The target is an HxlR-type helix-turn-helix domain protein from Hyphomicrobiales. The site on it spans a group of helices rich in charged and polar side chains, plus neighbouring strands and a loop that offer a more hydrophobic surface.

Target sequence: MENQTMADGEINMHEEMRRAFALLSGKWKLEIMWLLHQRIHRFGELRKAIPGITQHMLTAQLRELEADGLVSRTIFAEVPPRVEYEITQKARGLGPTMEALTAWWNEYGKSVPVKPSTRGRKARDG

Starting antibody Fv: VH: EVQLVQSGAEVKKPGASVKVSCKASGYTLTRNDMHWVRQAPGQGLEWIGGISPRSGKPIYRRKFQGRVTMTADTSTSTVYMELSSLRSEDTAVYYCAREEILPFDYWGQGTLVTVSS VL: DVQVTQSPSSLSASVGDRVTITCRSSQSLDSEDYPGDFSWYLHKPGKAPQLLIYEASKLASGVPDRFSGSGSGTDFTLTISSLQPEDFATYYCMQMFVMQATFGQGTKVEIK

A model of the two together, with the target as the first chain:
């Protein structure tokens, strides 16, 4: 009588957690998603609302968010085209998680050292 | 390695339809938009339209509106272009090209479509 | 529809020559809703087109630095500083907004 083996495709939970956190990795993704949580934005509105972001960086982040199903893009075929971005239902499902993470950070984050190499930039109001 | 491999050459009669495929490998199809470009003999490059594979929504050049249909099958990493009511002036090499961060950085090998009576 | 006018339609040149090709678009790239992109392609018979320049002036990976692009708004230029034997080809400019693209008519660069 043979022992049963583990089913094929059984998932490593540590790998799944790494994948989940990777969805939000990216310099500007949280800022973009926060803005789109508030309302639909056009590309130019997002760029103006995020200090320091370049057109290249914004485009790259938006394509990643779209590919991951966190943001949807609507193209109105005009000349020039009008493009609107909106947060998806999948991304709205992160709301409670982000609230919990923020609450944890507000309680414990003061003890975490500030990373070096921020050149004299003052980001107090950011 | 990113590759776009297209279906083989087609010979069609006027009034028929042709459907050309473009299979993507080496990257995730939904991370880009896919475009179709053709070149008729002795002519320049002509953009036909594009499709966003995640949404399945195409945008066509006005000249082709009503005659072209673009679709994407994300499960097979393949996009399709169908051109109907073929005329002799539709004889061309048809290319697929991807747009991700860069415009048209990878192209398919081309598919010759010949329309003759 | 956006229209892109490319000139000249053809030119003859020798190896080592400086070559300049221009494009003019009917629509400015500057848009609050989505800035467009302007790119240049090299095309040889029997091969797929090759991206040379994107964002008007940035070299694509593997493209020699004898190629350069410039321009903004509606007027754009491709320059080949010292033409090489492998550069005899047809060149196209292209203006793209999201999911909408327009090619210039092409410039055939031939051996003199």
């Amino acid at each position: 009588m043979e022992n049963q083996t583990m089913a094929d495709g059984e998932i490593n939970m540590h790998e799944e957690m790494r994948r989940a956190f990777a969805l939000l990795s990216g310099k500007w993704k949280l800022e973009i998603m926060w803005l789109l949580h508030q309302r639909i934005h056009r590309f130019g509105e997002l760029r103006k609302a995020i200090p320091g972001i370049t057109q290249h960086m914004l485009t790259a982040q938006l394509r990643e968010l779209e590919a991951d199903g966190l943001v949807s893009r609507t193209i109105f075929a005009e000349v020039p085209p009008r493009v609107e971005y909106e947060i998806t239902q999948k991304a709205r499902g992160l709301g409670p998680t982000m609230e919990a993470l923020t609450a944890w950070w507000n309680e414990y984050g003061k003890s975490v050292p500030v990373k070096p190499s921020t050149r004299g930039r003052k980001a107090r109001d950011g | 390695e990113v590759q776009l491999v297209q279906s083989g050459a087609e010979v069609k009669k006027p009034g028929a339809s042709v459907k050309v495929s473009c299979k993507a490998s080496g990257y995730t199809l939904t991370r880009n938009d896919m475009h179709w470009v053709r070149q008729a003999p002795g002519q320049g490059l002509e953009w036909i339209g594009g499709i966003s594979p995640r949404s399945g929504k195409p945008i066509y050049r006005r000249k082709f509106q009503g005659r072209v249909t673009m679709t994407a099958d994300t499960s097979t990493s393949t996009v399709y272009m169908e051109l109907s009511s073929l005329r002799s002036e539709d004889t061309a090499v048809y290319y697929c090209a991807r747009e991700e961060i860069l415009p048209f950085d990878y192209w398919g090998q081309g598919t010759l479509v010949t329309v003759s009576s | 529809d956006v229209q892109v006018t490319q000139s000249p339609s053809s030119l003859s040149a020798s190896v080592g020559d400086r070559v300049t090709i221009t494009c003019r678009s009917s629509q400015s790239l500057d848009s609050e809703d989505y800035p467009g992109d302007f790119s240049w392609y090299l095309h040889k018979p029997g091969k797929a087109p090759q991206l040379l320049i994107y964002e008007a002036s940035k070299l694509a990976s593997g493209v020699p630095d004898r190629f350069s692009g410039s321009g903004s708004g509606t007027d754009f230029t491709l320059t080949i500083s010292s033409l090489q034997p492998e550069d005899f080809a047809t060149y196209y400019c292209m203006q793209m907004f999201v999911m909408q693209a327009t090619f210039g008519q092409g410039t055939k660069v031939e051996i003199k």

All structures and outcomes here come from a structural model, so treat them as plausible predictions that no experiment has checked. Numbering is sequential along each chain. Binder residues are marked VH or VL, and unmarked ones belong to the target.

## Variant 1: CDR-H3 and CDR-L1

The starting design is the first lead, and it receives VH I101D + VL S31Y. VH I101 rests against H56 and A60, while VL S31 lies against P80.

This variant is inferior by the score, and the model cannot place it reliably. Putting a charge where isoleucine covers a helix surface may be costly, but the bulky tyrosine could also be responsible.

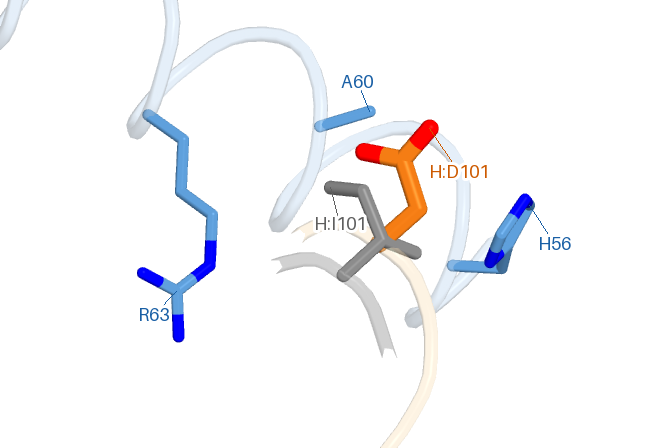
VH I101D, with the old side chain in gray, the new one in orange, and target residues H56, A60 and R63 in blue. Dashes in these pictures mark polar contacts in a single prediction; the discussion ignores those that don't recur across predictions.

## Variant 2: two aspartates

The swaps are VH D33G + VL D33E. VH D33 forms salt bridges with R63 and R73, and VL D33 lies against R42 and pairs with its charge.

By the score, the result is inferior. No dependable pose emerges. Glycine cannot pair with arginines, which is a plausible cause, though the longer VL acid is not tested separately.

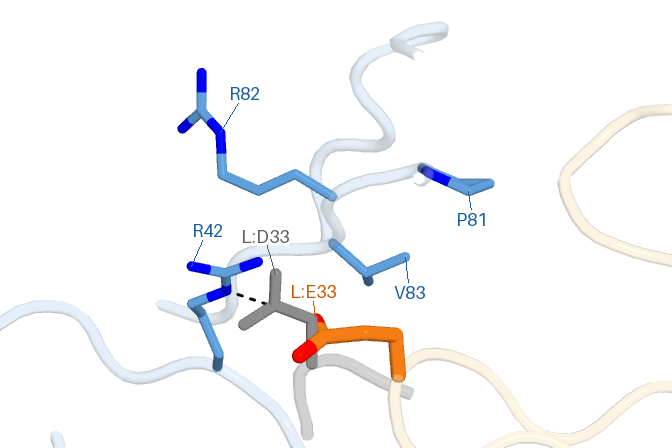
VL D33E, shown with target residues R42, P81, R82 and V83.

## Variant 3: CDR-H1 and CDR-H2

VH R31V + VH D33W + VH R54I replaces charged residues with hydrophobic ones. VH R31 touches A67, and VH D33 pairs with R63 and R73. VH R54 sits against E66 and A67, hydrogen bonding to their backbone.

The combination proves inferior by the score, and its placement is uncertain. These side chains cannot supply the same polar bonds, which probably matters, but the blame cannot be divided.

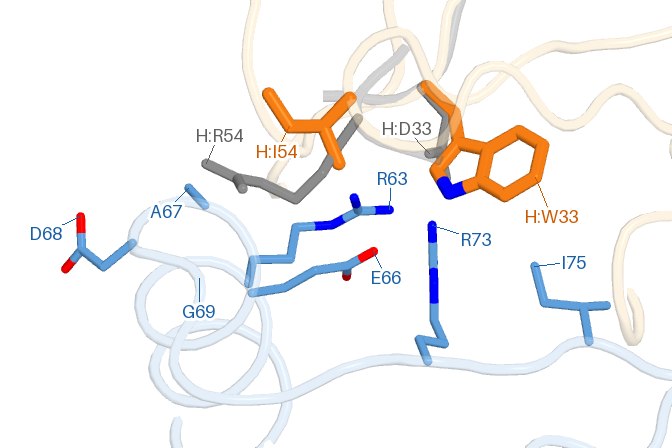
VH R54I and VH D33W laid onto the earlier design's pose, with target residues including R63, E66, A67 and R73.

## Variant 4: swaps across both chains

Here the swaps are VH R54S + VH E100W + VL V98Y. VH R54 bonds to the backbone of E66 and A67, VH E100 makes a backbone hydrogen bond to R63, and VL V98 nestles against I75 and V83.

Against the current lead, this is inferior by the score. With no trustworthy pose to inspect, serine's short reach and the bulk of either aromatic all remain possible causes.

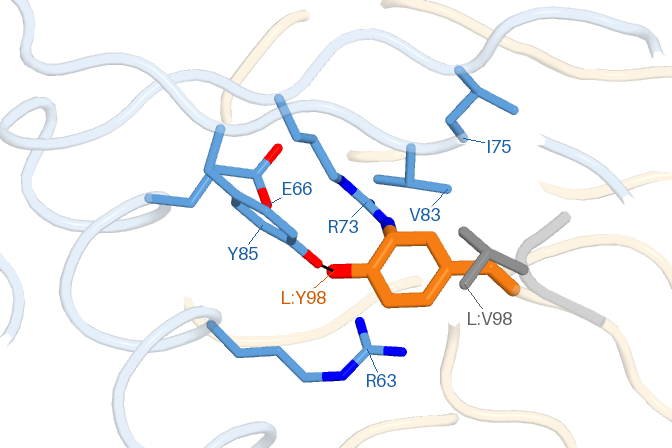
VL V98Y among target residues including R73, I75, V83 and Y85.

## Variant 5: CDR-H2 and CDR-H3

VH S52I + VH L102R alters positions with little contact. VH S52 only grazes E66 and R73, and VH L102 has no consistent target partner.

The pair is superior by the score and becomes the current lead. VH I52 now leans on R73, and VH R102 hydrogen bonds to T59. Elsewhere, VL V98 gains contact with P81, while VH E100 loses its bond to R63. Isoleucine probably covers the nonpolar stretch of R73, and arginine has the reach and donor groups to meet a threonine hydroxyl. Either swap could account for the gain.

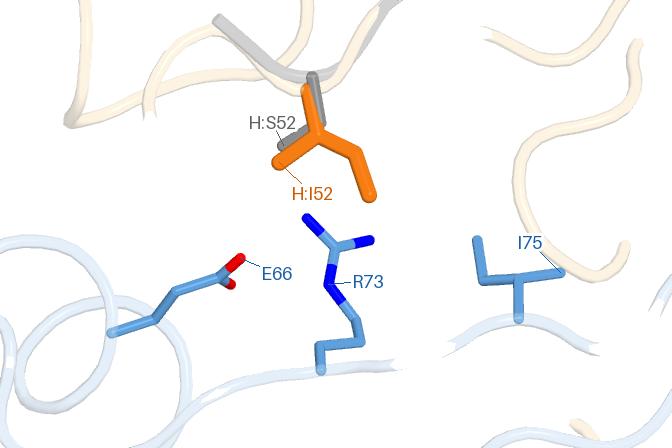
VH S52I beside target residues E66, R73 and I75.

## Variant 6: acid to aromatic

The lone swap VL D33Y replaces the aspartate that touches R42 and forms a salt bridge with it.

Tyrosine is inferior by the score. It still lies against R42, and its backbone hydrogen bonds to that of G44, but the salt bridge is gone. This suggests that R42 prefers a countercharge to contact alone.

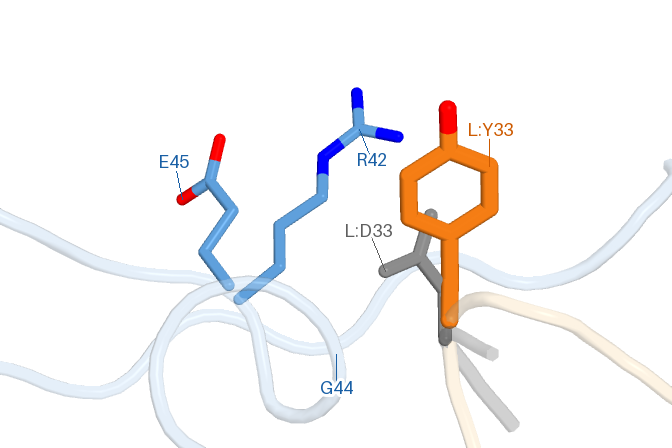
VL D33Y with target residues R42, G44 and E45.

## Variant 7: CDR-H1 and CDR-L1

This variant carries VH T30N + VL D33E + VL Y34M. In the current lead, VH T30 brushes A67, VL D33 sits against R42 in a salt bridge, and VL Y34 just reaches V83.

It comes out inferior by the score. VH N30 still only brushes A67, and VL M34 skims F43. VL E33 keeps the salt bridge but loses the close packing with R42, so the acid's length may matter too, although the other swaps cloud that reading.

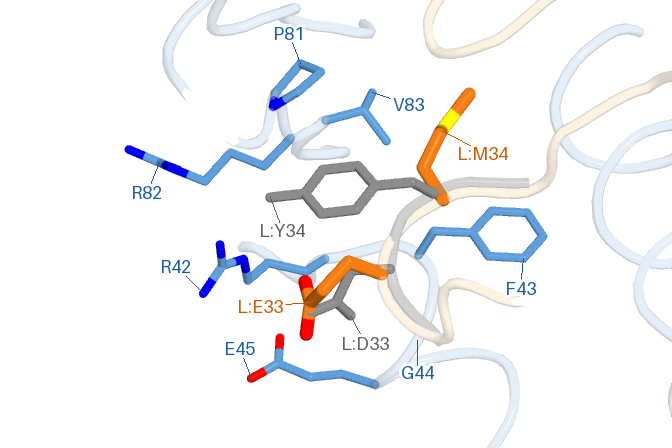
VL D33E and VL Y34M, with target residues including R42, F43 and V83.

## Variant 8: valine to phenylalanine

VL V98F enlarges a side chain that fits against P81 and V83 in the current lead.

By the score it is far inferior, and the model finds no convincing pose. Both residues are hydrophobic, so size or shape is the likely problem: a ring may not fit where valine does.

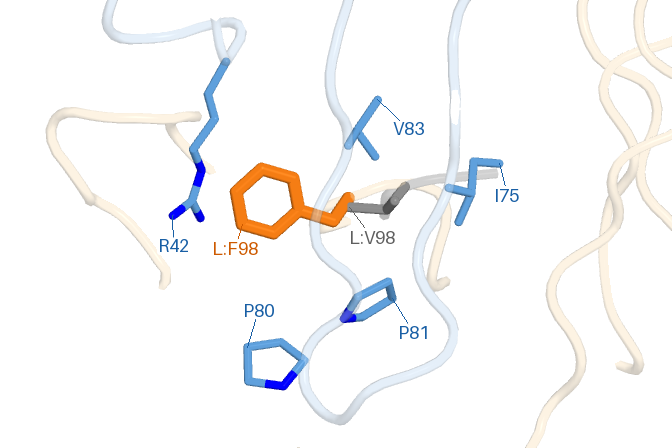
VL V98F near target residues including I75, P81 and V83.

## Variant 9: smaller side chains

VH T30S + VL M99G trims a threonine that grazes A67 and removes a methionine side chain resting on I75.

The outcome is far inferior by the score, with no reliable placement. Glycine leaves nothing to cover I75 and may loosen CDR-L3. That makes it the likelier cause, though it is not isolated.

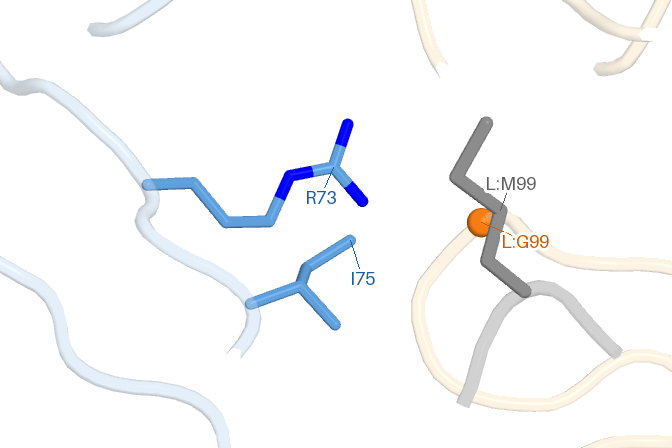
VL M99G with target residues R73 and I75.

## Variant 10: valine to tyrosine

VL V98Y now appears alone, replacing the valine that contacts P81 and V83.

This swap is far inferior by the score, and the pose is unresolved. Since phenylalanine fares similarly, the shared ring is a better suspect than the hydroxyl. It may also have contributed in variant 4.

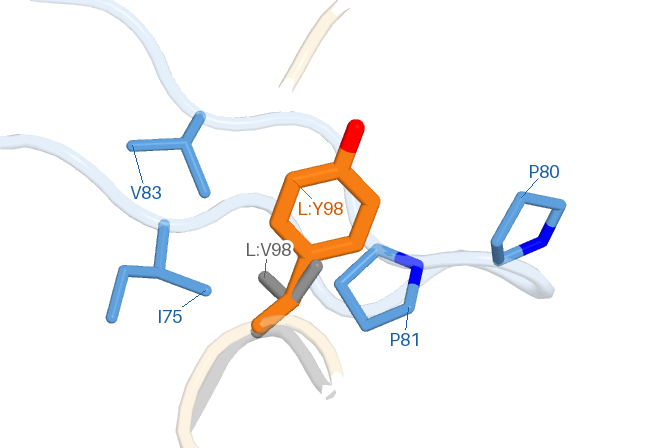
VL V98Y with target residues I75, P80, P81 and V83.

## Variant 11: glutamine to phenylalanine

VL Q100F changes a CDR-L3 residue that makes only glancing contact with P81.

Phenylalanine is superior by the score and joins the current lead. Its ring settles against A77 and P81, probably covering nonpolar surface that glutamine leaves unused. There seems to be room for an aromatic here, unlike at nearby VL position 98.

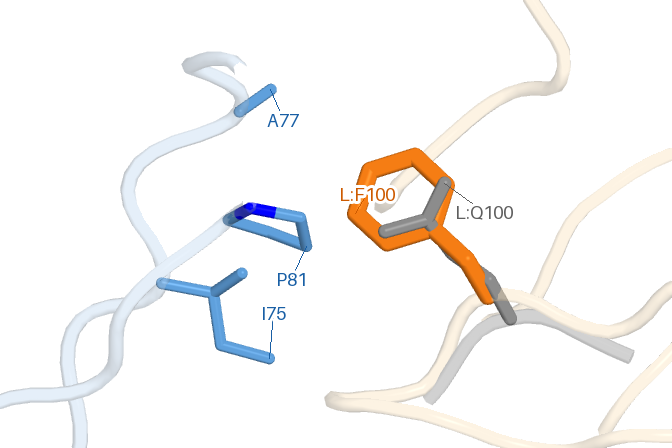
VL Q100F beside target residues I75, A77 and P81.

## Variant 12: aliphatic side chains

The swaps are VH R54I + VL M99I + VL F100L. VH R54 touches A67 and bonds to its backbone, but also sits near the like charge of K90. VL M99 contacts I75, and VL F100 covers A77 and P81.

Together they are inferior by the score. VH I54 lies against E66 and A67 without the hydrogen bond, VL I99 keeps I75, and VL L100 keeps P81 but loses A77. VH I52 gains contact with I75. The lost bond and reduced coverage may outweigh any relief of repulsion from K90.

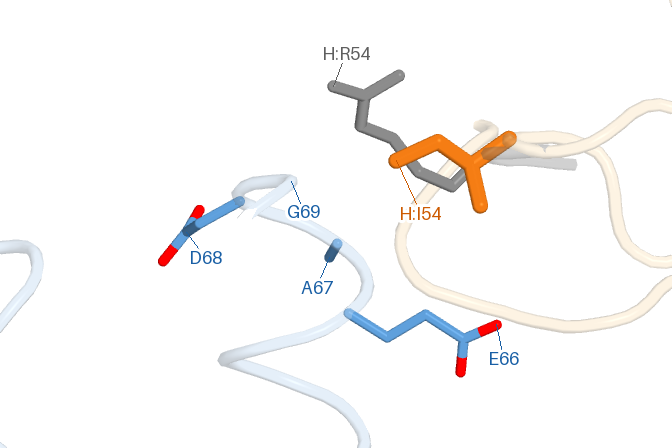
VH R54I with target residues E66, A67, D68 and G69.

## Variant 13: CDR-H3 and CDR-L1

Next is VH P103T + VL E32D + VL Y34G. VH P103 has no lasting target contact, VL E32 forms a salt bridge with K48, and VL Y34 rests on F43 and V83 in the current lead.

This set is superior by the score, so all three swaps carry forward. VL D32 keeps the salt bridge, sits snugly against K48 and adds a backbone hydrogen bond to R47. VL G34 hardly reaches F43 and V83, and VH T103 has no steady partner. Elsewhere, VH R54 gains a bond to the E66 backbone, and VH R102 closes against Q55 and T59. Shorter side chains may let CDR-L1 sit closer, and removing proline may let CDR-H3 adjust, but no single swap can be credited.

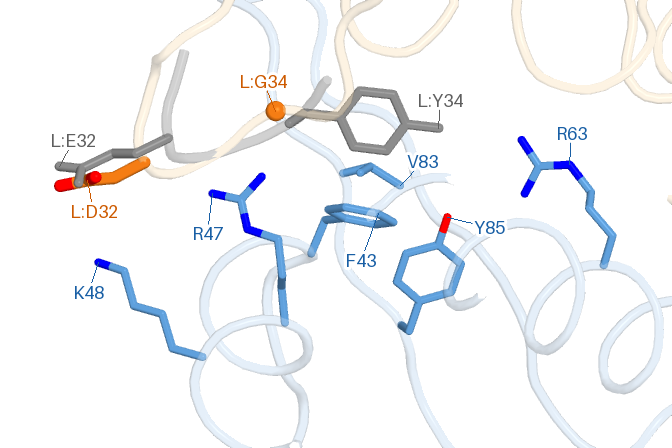
VL E32D and VL Y34G, with target residues including F43, R47, K48 and V83.

## Variant 14: CDR-L1 and CDR-L3

In VL G34Y + VL G36T + VL F100P, the first glycine skims F43 and V83, while the second makes a backbone hydrogen bond to Q55. VL F100 contacts I75, A77 and P81.

The variant is far inferior by the score and has no dependable pose. Replacing the glycines may disturb the shape of CDR-L1, while proline removes the aromatic surface and constrains CDR-L3. These effects cannot be separated.

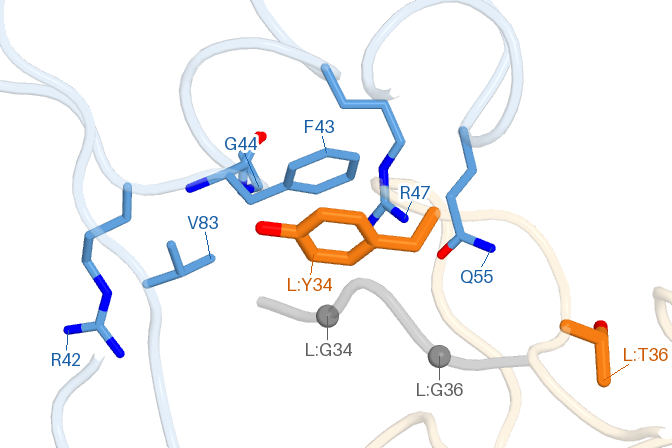
VL G34Y and VL G36T laid onto the earlier design's pose, with target residues including F43, Q55 and V83.

## The resulting design

The best design is variant 13, far superior to the start by the score and with a confidently predicted interface. It carries VH S52I + VH L102R + VH P103T + VL E32D + VL Y34G + VL Q100F.

Final sequence: VH: EVQLVQSGAEVKKPGASVKVSCKASGYTLTRNDMHWVRQAPGQGLEWIGGIIPRSGKPIYRRKFQGRVTMTADTSTSTVYMELSSLRSEDTAVYYCAREEIRTFDYWGQGTLVTVSS VL: DVQVTQSPSSLSASVGDRVTITCRSSQSLDSDDGPGDFSWYLHKPGKAPQLLIYEASKLASGVPDRFSGSGSGTDFTLTISSLQPEDFATYYCMQMFVMFATFGQGTKVEIK

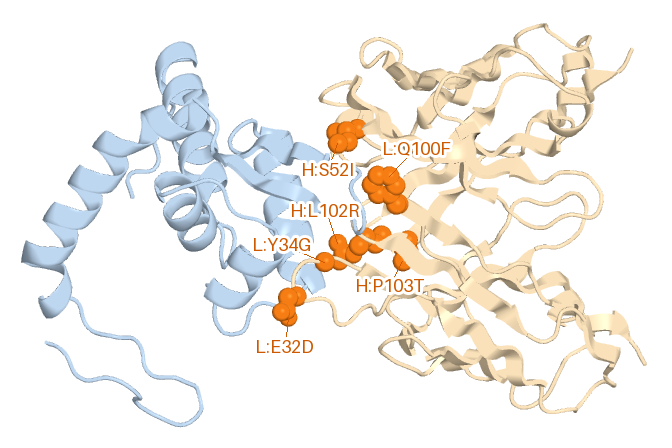
The whole final complex, with the target in pale blue, the binder in pale orange, and side chains that differ from the start as orange spheres.

## What this target wants

On the polar surface, the predictions favor aspartates facing basic residues: VH D33 with R73, VL D32 with K48, and VL D33 with R42. They also favor long hydrogen bond donors, with VH R54 reaching the E66 and A67 backbone and VH R102 reaching T59. VH I52 and VH I101 add nonpolar contact, while VL G36 and VL D37 bond to Q55, and VL E55 to H56.

On the patch formed by I75, A77, P81 and V83, they favor a hydrophobic CDR-L3 sized by position: compact VL V98 and flexible VL M99 between the rings of VL F97 and VL F100.

The clearest things to avoid are an aromatic at VL position 98 and trading the VL D33 charge for tyrosine. Combined swaps also argue, less firmly, against stripping the VL M99 side chain, replacing VH D33 or VH R54, putting an acid at VH position 101, or filling in the final CDR-L1 glycines.